The target is the Death on curing protein from Pseudomonadota.

Target sequence: MTGVAMKNWRWVEPAVIYAVHDRQLSEHGGSEGIRNADGIERALACPRNLAASGAPDASDLAAAYAFGLAKNHGFMDGNKRTAWIAARLFLADNGYRLRFQPVDAIQLMEGVAGGVIGEDELARWFRDRLVEA

Starting minibinder sequence: NILEELVEEFRRLFKKYIKNGNKDEDEMRREFFDVFVTLFFRYTDDGSDDDDDSWDEWSDWFIDLYRDFRKLFRAFLEELKSR

Predicted structure:
Amino acid sequence: MTGVAMKNWRWVEPAVIYAVHDRQLSEHGGSEGIRNADGIERALACPRNLAASGAPDASDLAAAYAFGLAKNHGFMDGNKRTAWIAARLFLADNGYRLRFQPVDAIQLMEGVAGGVIGEDELARWFRDRLVEA
Amino acid sequence: NILEELVEEFRRLFKKYIKNGNKDEDEMRREFFDVFVTLFFRYTDDGSDDDDDSWDEWSDWFIDLYRDFRKLFRAFLEELKSR
Repeated sequence: MTGVAMKNWRWVEPAVIYAVHDRQLSEHGGSEGIRNADGIERALACPRNLAASGAPDASDLAAAYAFGLAKNHGFMDGNKRTAWIAARLFLADNGYRLRFQPVDAIQLMEGVAGGVIGEDELARWFRDRLVEA
Repeated sequence: NILEELVEEFRRLFKKYIKNGNKDEDEMRREFFDVFVTLFFRYTDDGSDDDDDSWDEWSDWFIDLYRDFRKLFRAFLEELKSR
């Protein structure tokens, strides 16, 4: 299968990410605005930039989504949910699902948001639990 | 249920864009996905304080529904362009 070009990734629709983020801000009373949109745009560029400059697999790209969105410290609690959703949407659009226990995913995303878990470790966590759908 | 409401909202938006001659695909895409996320959150999340476990469940259901919604939206785009 020499035709497997990793440049054929299906990217998450940005409108979904913006809507999920705006919903989280509205419910938790966080500040809305241009700063948050800029942060989301920069985070959404990360996986595309990684694909353009290297040879990432699906787990690397999902981690780039989740890590970039979770590191946006200007957001309220919704950052973890948004980051998790983006990674899972990306994986699902590209034919993958994750097998995991809910409490492990919560602890994972808390560790990412708290700076304890880096992007490479997040990618390995995804890779260890990746199932073709 | 939520699928019936999604279809109703899609039909409303489709009629709007047919009437207006559909000038901006990006704005149409954004409006359709805004409706989807808004309806989904109204169905699943209304201020529960004990959501830690539910956002995992919420994520699975959201992802499955999002994929169905994308297929529906693509079908609407194709039908709109054929007119």

All structures and binding effects described here are predicted by computation, and none has been measured.

## Round 1: positions 45 and 66

The binder receives p.Asp45Gln and p.Tyr66Ala. Its loop residue Asp45 lies near the target's like-charged Glu27, while Tyr66, in helix 3, rests on the target's Val16 and Leu89. Predicted binding is reduced, and the starting sequence remains the working design. No reliable complex emerges. Losing the ring may cost more than charge relief repays, though the effects cannot be separated.

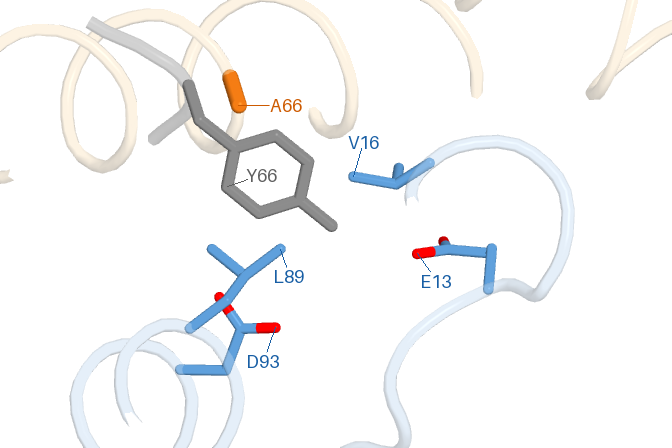
Mutation p.Tyr66Ala near Val16 and Leu89, with the old side chain gray, the new one orange and target residues blue. Only one of the repeated predictions is pictured each time, with dashes for its possible hydrogen bonds; the text follows the consensus of the predictions, so the two can differ.

## Round 2: positions 45 and 62

Here p.Asp45Gly removes the same charge, and p.Phe62Trp enlarges a helix 3 ring that sits against the target's Val16, Ile85 and Leu89. The calculation disfavors the pair, which is dropped. The binder's placement becomes uncertain. Tryptophan may crowd this hydrophobic patch, or glycine may loosen the loop.

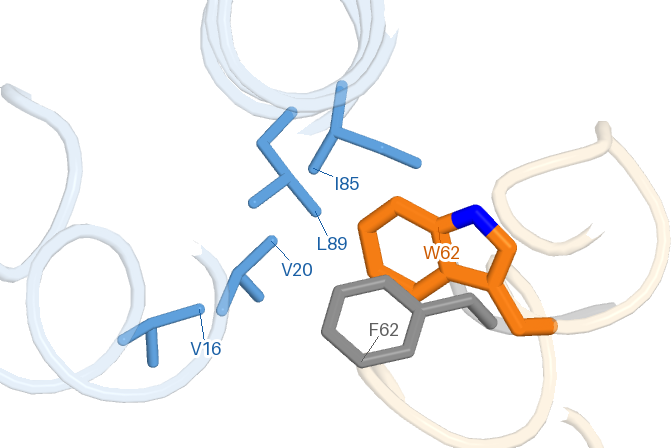
Mutation p.Phe62Trp, laid onto the earlier pose, with target Val16, Val20, Ile85 and Leu89.

## Round 3: positions 29 and 41

Mutations p.Arg29Trp and p.Phe41Tyr both fall in helix 2. Arg29 touches the target's Glu13, and Phe41 contacts its Val20 and Arg23, also hydrogen-bonding to Arg23 through the backbone. Predicted binding is essentially unchanged, so neither is kept. Trp29 extends to the target's Ala15 and Val16, but Tyr41 retains only its packing on Arg23, and binder Asp64 loses a salt bridge to target Arg97. Gains and losses plausibly cancel.

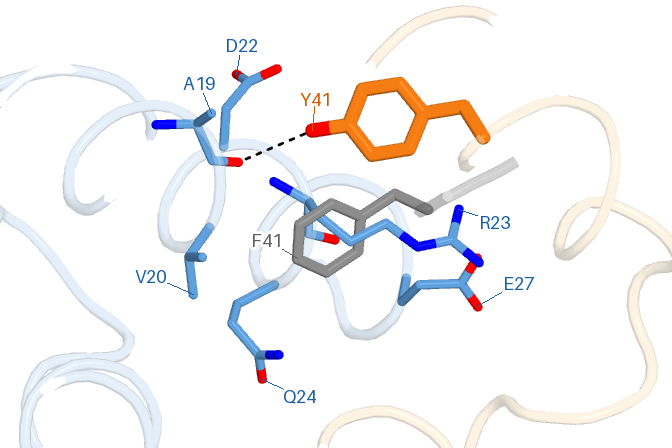
Mutation p.Phe41Tyr beside target Ala19, Val20 and Arg23.

## Round 4: positions 55 and 58

In helix 3, p.Trp55Tyr replaces a ring lying against the target's Arg81, Trp84 and Ile106, and p.Trp58Ile replaces one on its Ile85. Together they are predicted to diminish binding and are discarded. The model finds no dependable arrangement, perhaps because the smaller side chains cannot cover the surface that the tryptophans bury.

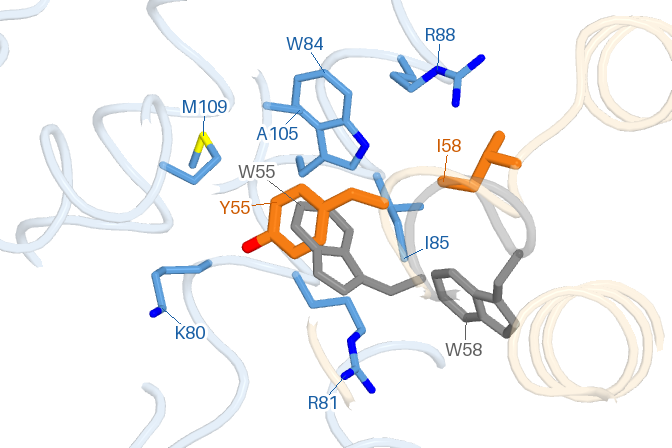
Mutations p.Trp55Tyr and p.Trp58Ile with target Arg81, Trp84 and Ile85.

## Round 5: positions 42 and 53

Mutations p.Arg42Gln and p.Asp53Asn neutralize binder residues that only graze the target, Arg42 at Arg23 and Asp53 at Ile106. The calculation shows no real preference, and the working design stays. Gln42 still brushes Arg23, and Asn53 has no consistent partner. These peripheral charges seem to matter little.

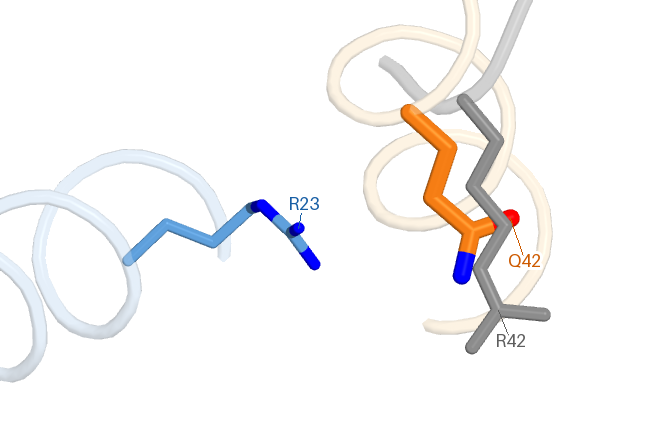
Mutation p.Arg42Gln next to target Arg23.

## Round 6: position 30

On its own, p.Arg30Ile changes a helix 2 residue that hardly reaches the target's Ala15. Predicted binding is reduced, and Arg30 stays. The variant cannot be placed with confidence, which so faint a contact does not explain. A mostly exposed helical position may simply suit arginine better than a branched hydrophobic residue.

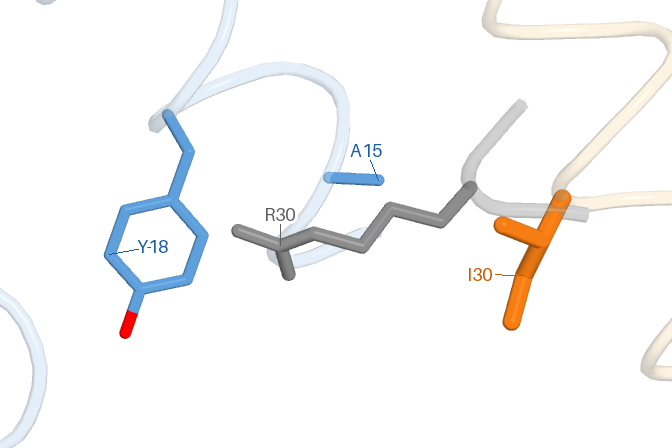
Mutation p.Arg30Ile near target Ala15 and Tyr18.

## Round 7: positions 30 and 53

Mutations p.Arg30Tyr and p.Asp53Phe put rings at the binder's margins, where the old residues skim the target's Ala15 and Ile106, respectively. The pair is disfavored by the calculation and set aside. Again no trustworthy pose results. As in round 6, replacing an edge charge with a more hydrophobic group appears unhelpful, although either mutation could be responsible.

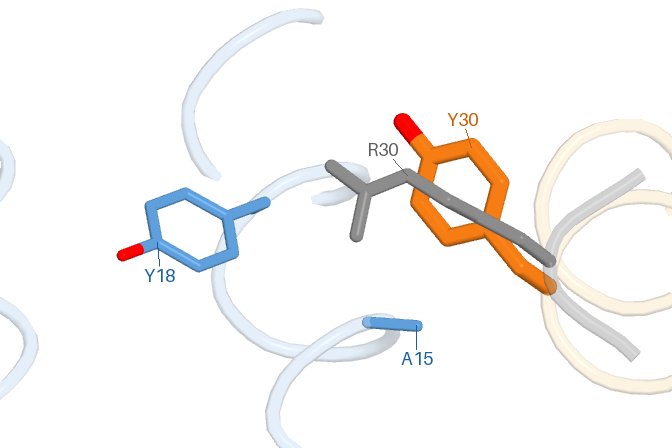
Mutation p.Arg30Tyr near target Ala15 and Tyr18.

## Round 8: position 33

Mutation p.Phe33Leu trims a helix 2 side chain that leans on the target's Glu13 and Val16. Predicted binding is improved, and this becomes the working design. Leu33 contacts the target's Ala15 and Val16. Binder Ser59 and Tyr66 gain hydrogen bonds to target Arg88 and Glu13, respectively, and binder Phe62 reaches target Val20, although the salt bridge from Asp64 is lost. The smaller residue probably lets both helices settle more closely.

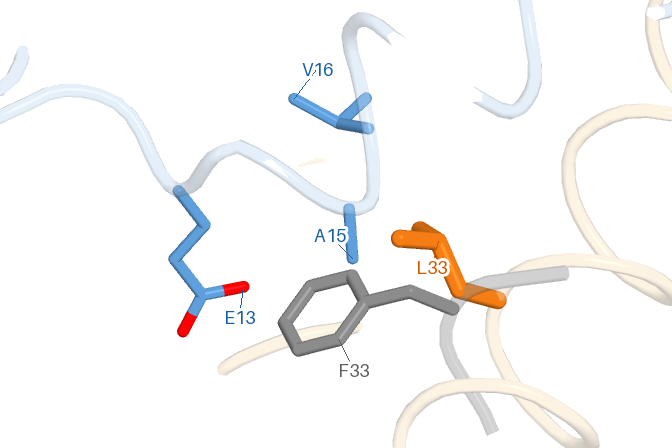
Mutation p.Phe33Leu with target Glu13, Ala15 and Val16.

## Round 9: position 37

One helical turn along, p.Val37Phe enlarges a residue that now rests on the target's Ala19. This is predicted to diminish binding, so valine is retained. No convincing complex is modelled, suggesting that the helices approach too closely here to admit a ring easily.

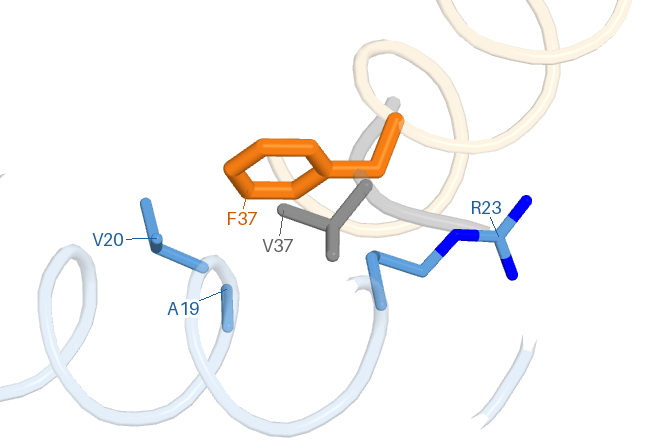
Mutation p.Val37Phe facing target Ala19, Val20 and Arg23.

## Round 10: position 67

Mutation p.Arg67Tyr replaces a helix 3 arginine that hydrogen-bonds to the backbone of the target's Ala92. Predicted binding stays about level, and the mutation is not adopted. Tyr67 lies against the target's Ala92, Arg97 and Ala133 and hydrogen-bonds to its Tyr96 backbone. However, the binder shifts, and its Arg29 trades a salt bridge with target Glu13 for proximity to the like-charged Arg10, which may offset the gain.

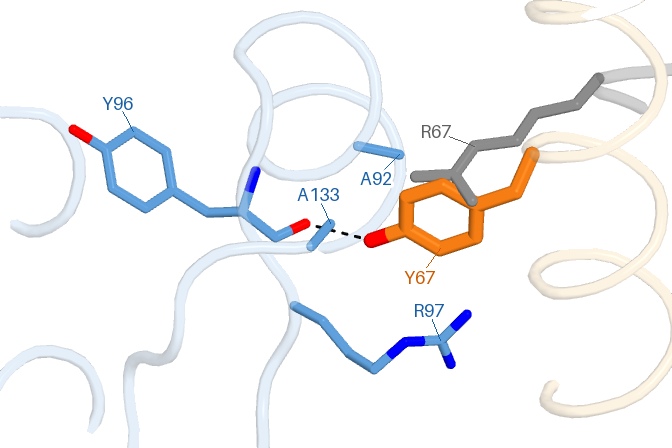
Mutation p.Arg67Tyr with target Ala92, Tyr96, Arg97 and Ala133.

## Round 11: positions 56 and 67

Now p.Arg67Tyr is joined by p.Asp56Met, also in helix 3. Arg67 bonds to the target's Ala92 backbone, and Asp56 sits against its Pro102. The calculation strongly favors the pair, and both enter the working design.

The pose shifts, and Tyr67 repeats most of its round 10 contacts. Met56 reaches the target's Trp84, Pro102, Ala105 and Ile106. Because tyrosine alone made no clear difference, methionine likely drives the gain, at least alongside Tyr67. Its flexible, nonpolar chain can fill a hydrophobic pocket where a carboxylate would be costly to bury.

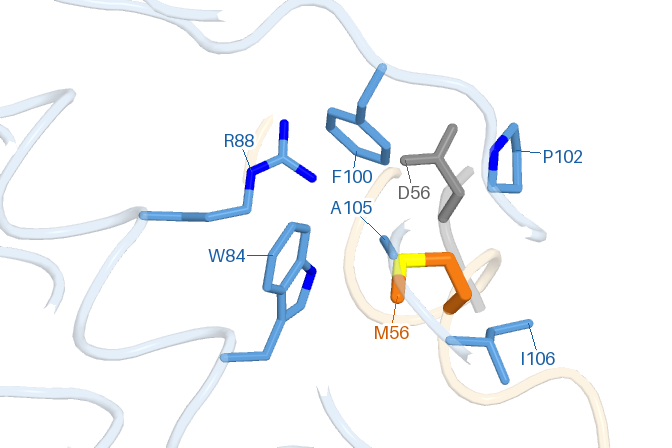
Mutation p.Asp56Met among target Trp84, Pro102, Ala105 and Ile106.

## Round 12: positions 37 and 70

Mutation p.Val37Thr alters a residue now touching the target's Val16. With it, p.Arg70Lys changes a helix 3 residue that packs against the target's Ala92 and Asp93, bonding to the Ala92 backbone and forming a salt bridge with Asp93. Predicted binding is about the same, and neither is carried forward. Threonine, shaped like valine, preserves the Val16 contact. Lys70 keeps only the backbone hydrogen bond, so the salt bridge appears dispensable.

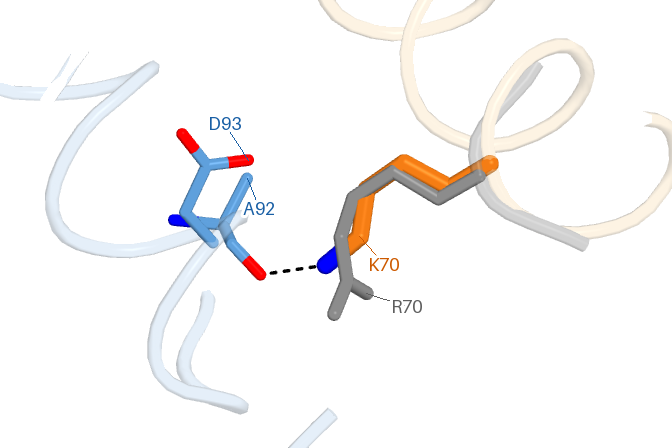
Mutation p.Arg70Lys beside target Ala92 and Asp93.

## Round 13: position 63

Mutation p.Ile63Leu swaps isomers at a helix 3 position against the target's Arg88 and Leu89. The calculation disfavors it, and isoleucine remains. Leu63 touches the same residues, so the contacts offer no explanation. Isoleucine's branching may fit this surface more snugly.

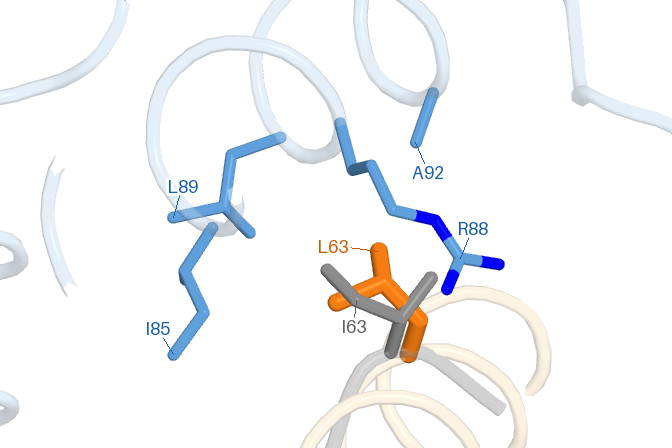
Mutation p.Ile63Leu against target Arg88 and Leu89.

## Round 14: positions 37 and 62

The binder takes p.Val37Glu and p.Phe62Leu. Both old residues contact the target's Val16, and Phe62 also covers its Ile85 and Leu89. Predicted binding is sharply reduced, and the pair is rejected. Glu37 moves to the target's Ala19 and Leu62 to its Val20, giving up all the earlier contacts. A charge on a nonpolar surface and an underfilled core could each contribute.

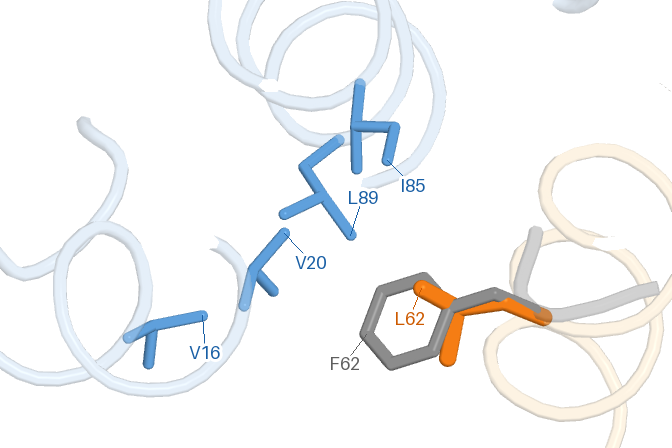
Mutation p.Phe62Leu with target Val16, Val20, Ile85 and Leu89.

## Round 15: positions 41 and 64

Mutations p.Phe41Ile and p.Asp64Glu come together. Phe41 spans the target's Ala19, Val20 and Arg23, with a backbone hydrogen bond to Arg23, while Asp64 in helix 3 again pairs with the target's Arg97. They are predicted to boost binding, and both join the working design.

Ile41 touches only Ala19, but the neighboring binder Phe40 takes over the packing on Ala19, Val20 and Arg23. Glu64 maintains the salt bridge, while one between binder Asp45 and target Arg23 disappears. Room for Phe40 or glutamate's longer reach could explain the gain, as neither mutation is tested alone.

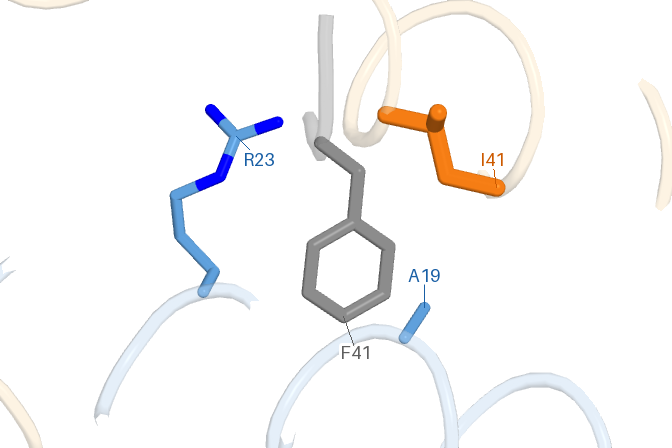
Mutation p.Phe41Ile, with the old binder laid onto the new pose, near target Ala19 and Arg23.

## Round 16: positions 37 and 55

Mutation p.Val37Phe returns with p.Trp55Phe. Val37 contacts the target's Val16, and Trp55 its His28, Arg81 and Trp84. The calculation strongly disfavors the combination, leaving the working design as it is. Phe37 adds target Ala19, while Phe55 exchanges His28 for the target's Gln24 and Ile85. Binder Phe40 loses its hold on Ala19 and Val20. Crowding at position 37 would agree with round 9, though the smaller ring at 55 may share the cost.

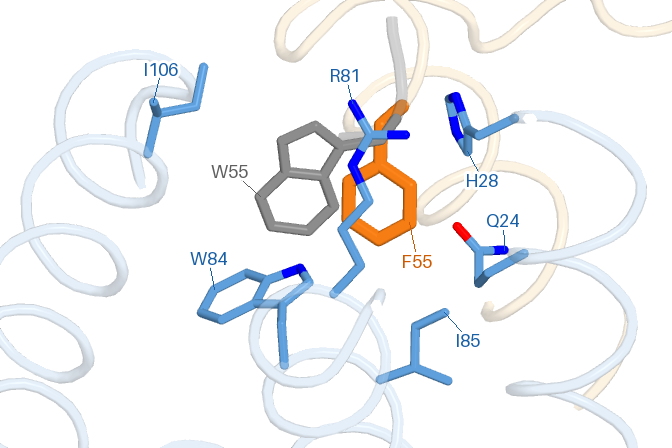
Mutation p.Trp55Phe with target Gln24, His28, Arg81, Trp84 and Ile85.

## What the predictions favor

The best design carries p.Phe33Leu, p.Phe41Ile, p.Asp56Met, p.Asp64Glu and p.Arg67Tyr. Its interface is modelled with confidence, and its predicted binding is greatly improved over the start.

Final sequence: NILEELVEEFRRLFKKYIKNGNKDEDEMRREFLDVFVTLFIRYTDDGSDDDDDSWMEWSDWFIELYYDFRKLFRAFLEELKSR

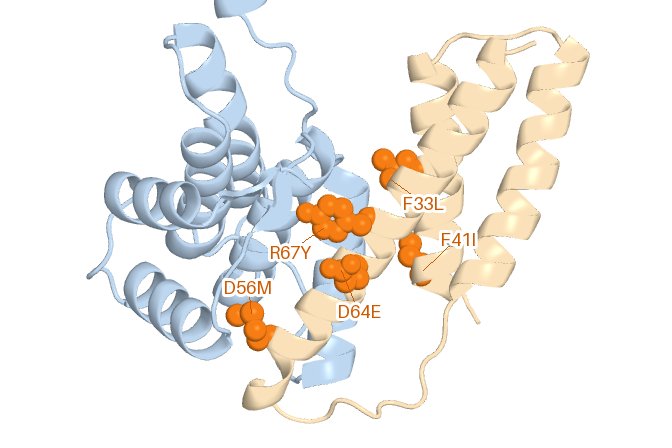
The final complex, with the target pale blue, the binder pale orange and side chains that differ from the start as orange spheres.

The predictions favor hydrophobic side chains sized to their sites. On binder helix 2, compact residues at 33, 37 and 41 suit the target's Val16 and Ala19, with Phe40 covering Val20 and Arg23. On helix 3, the clearest gain comes with Met56 in the pocket around the target's Trp84, Pro102, Ala105 and Ile106. Binder Trp55 and Trp58 bury the surface near target His28, while Phe62, Ile63 and Tyr66 gather around target Leu89. These are best preserved, although the aromatic residues among them are changed only in paired mutations.

At the rim, the modelled binder offers acidic residues at 60 and 64 to the target's Arg88 and Arg97, and hydrogen-bond donors at 67 and 70 to its backbone at Tyr96 and Ala92. The calculations argue against a ring or probably a charge at binder position 37, leucine at 63, and hydrophobic replacements for Arg30 at the edge.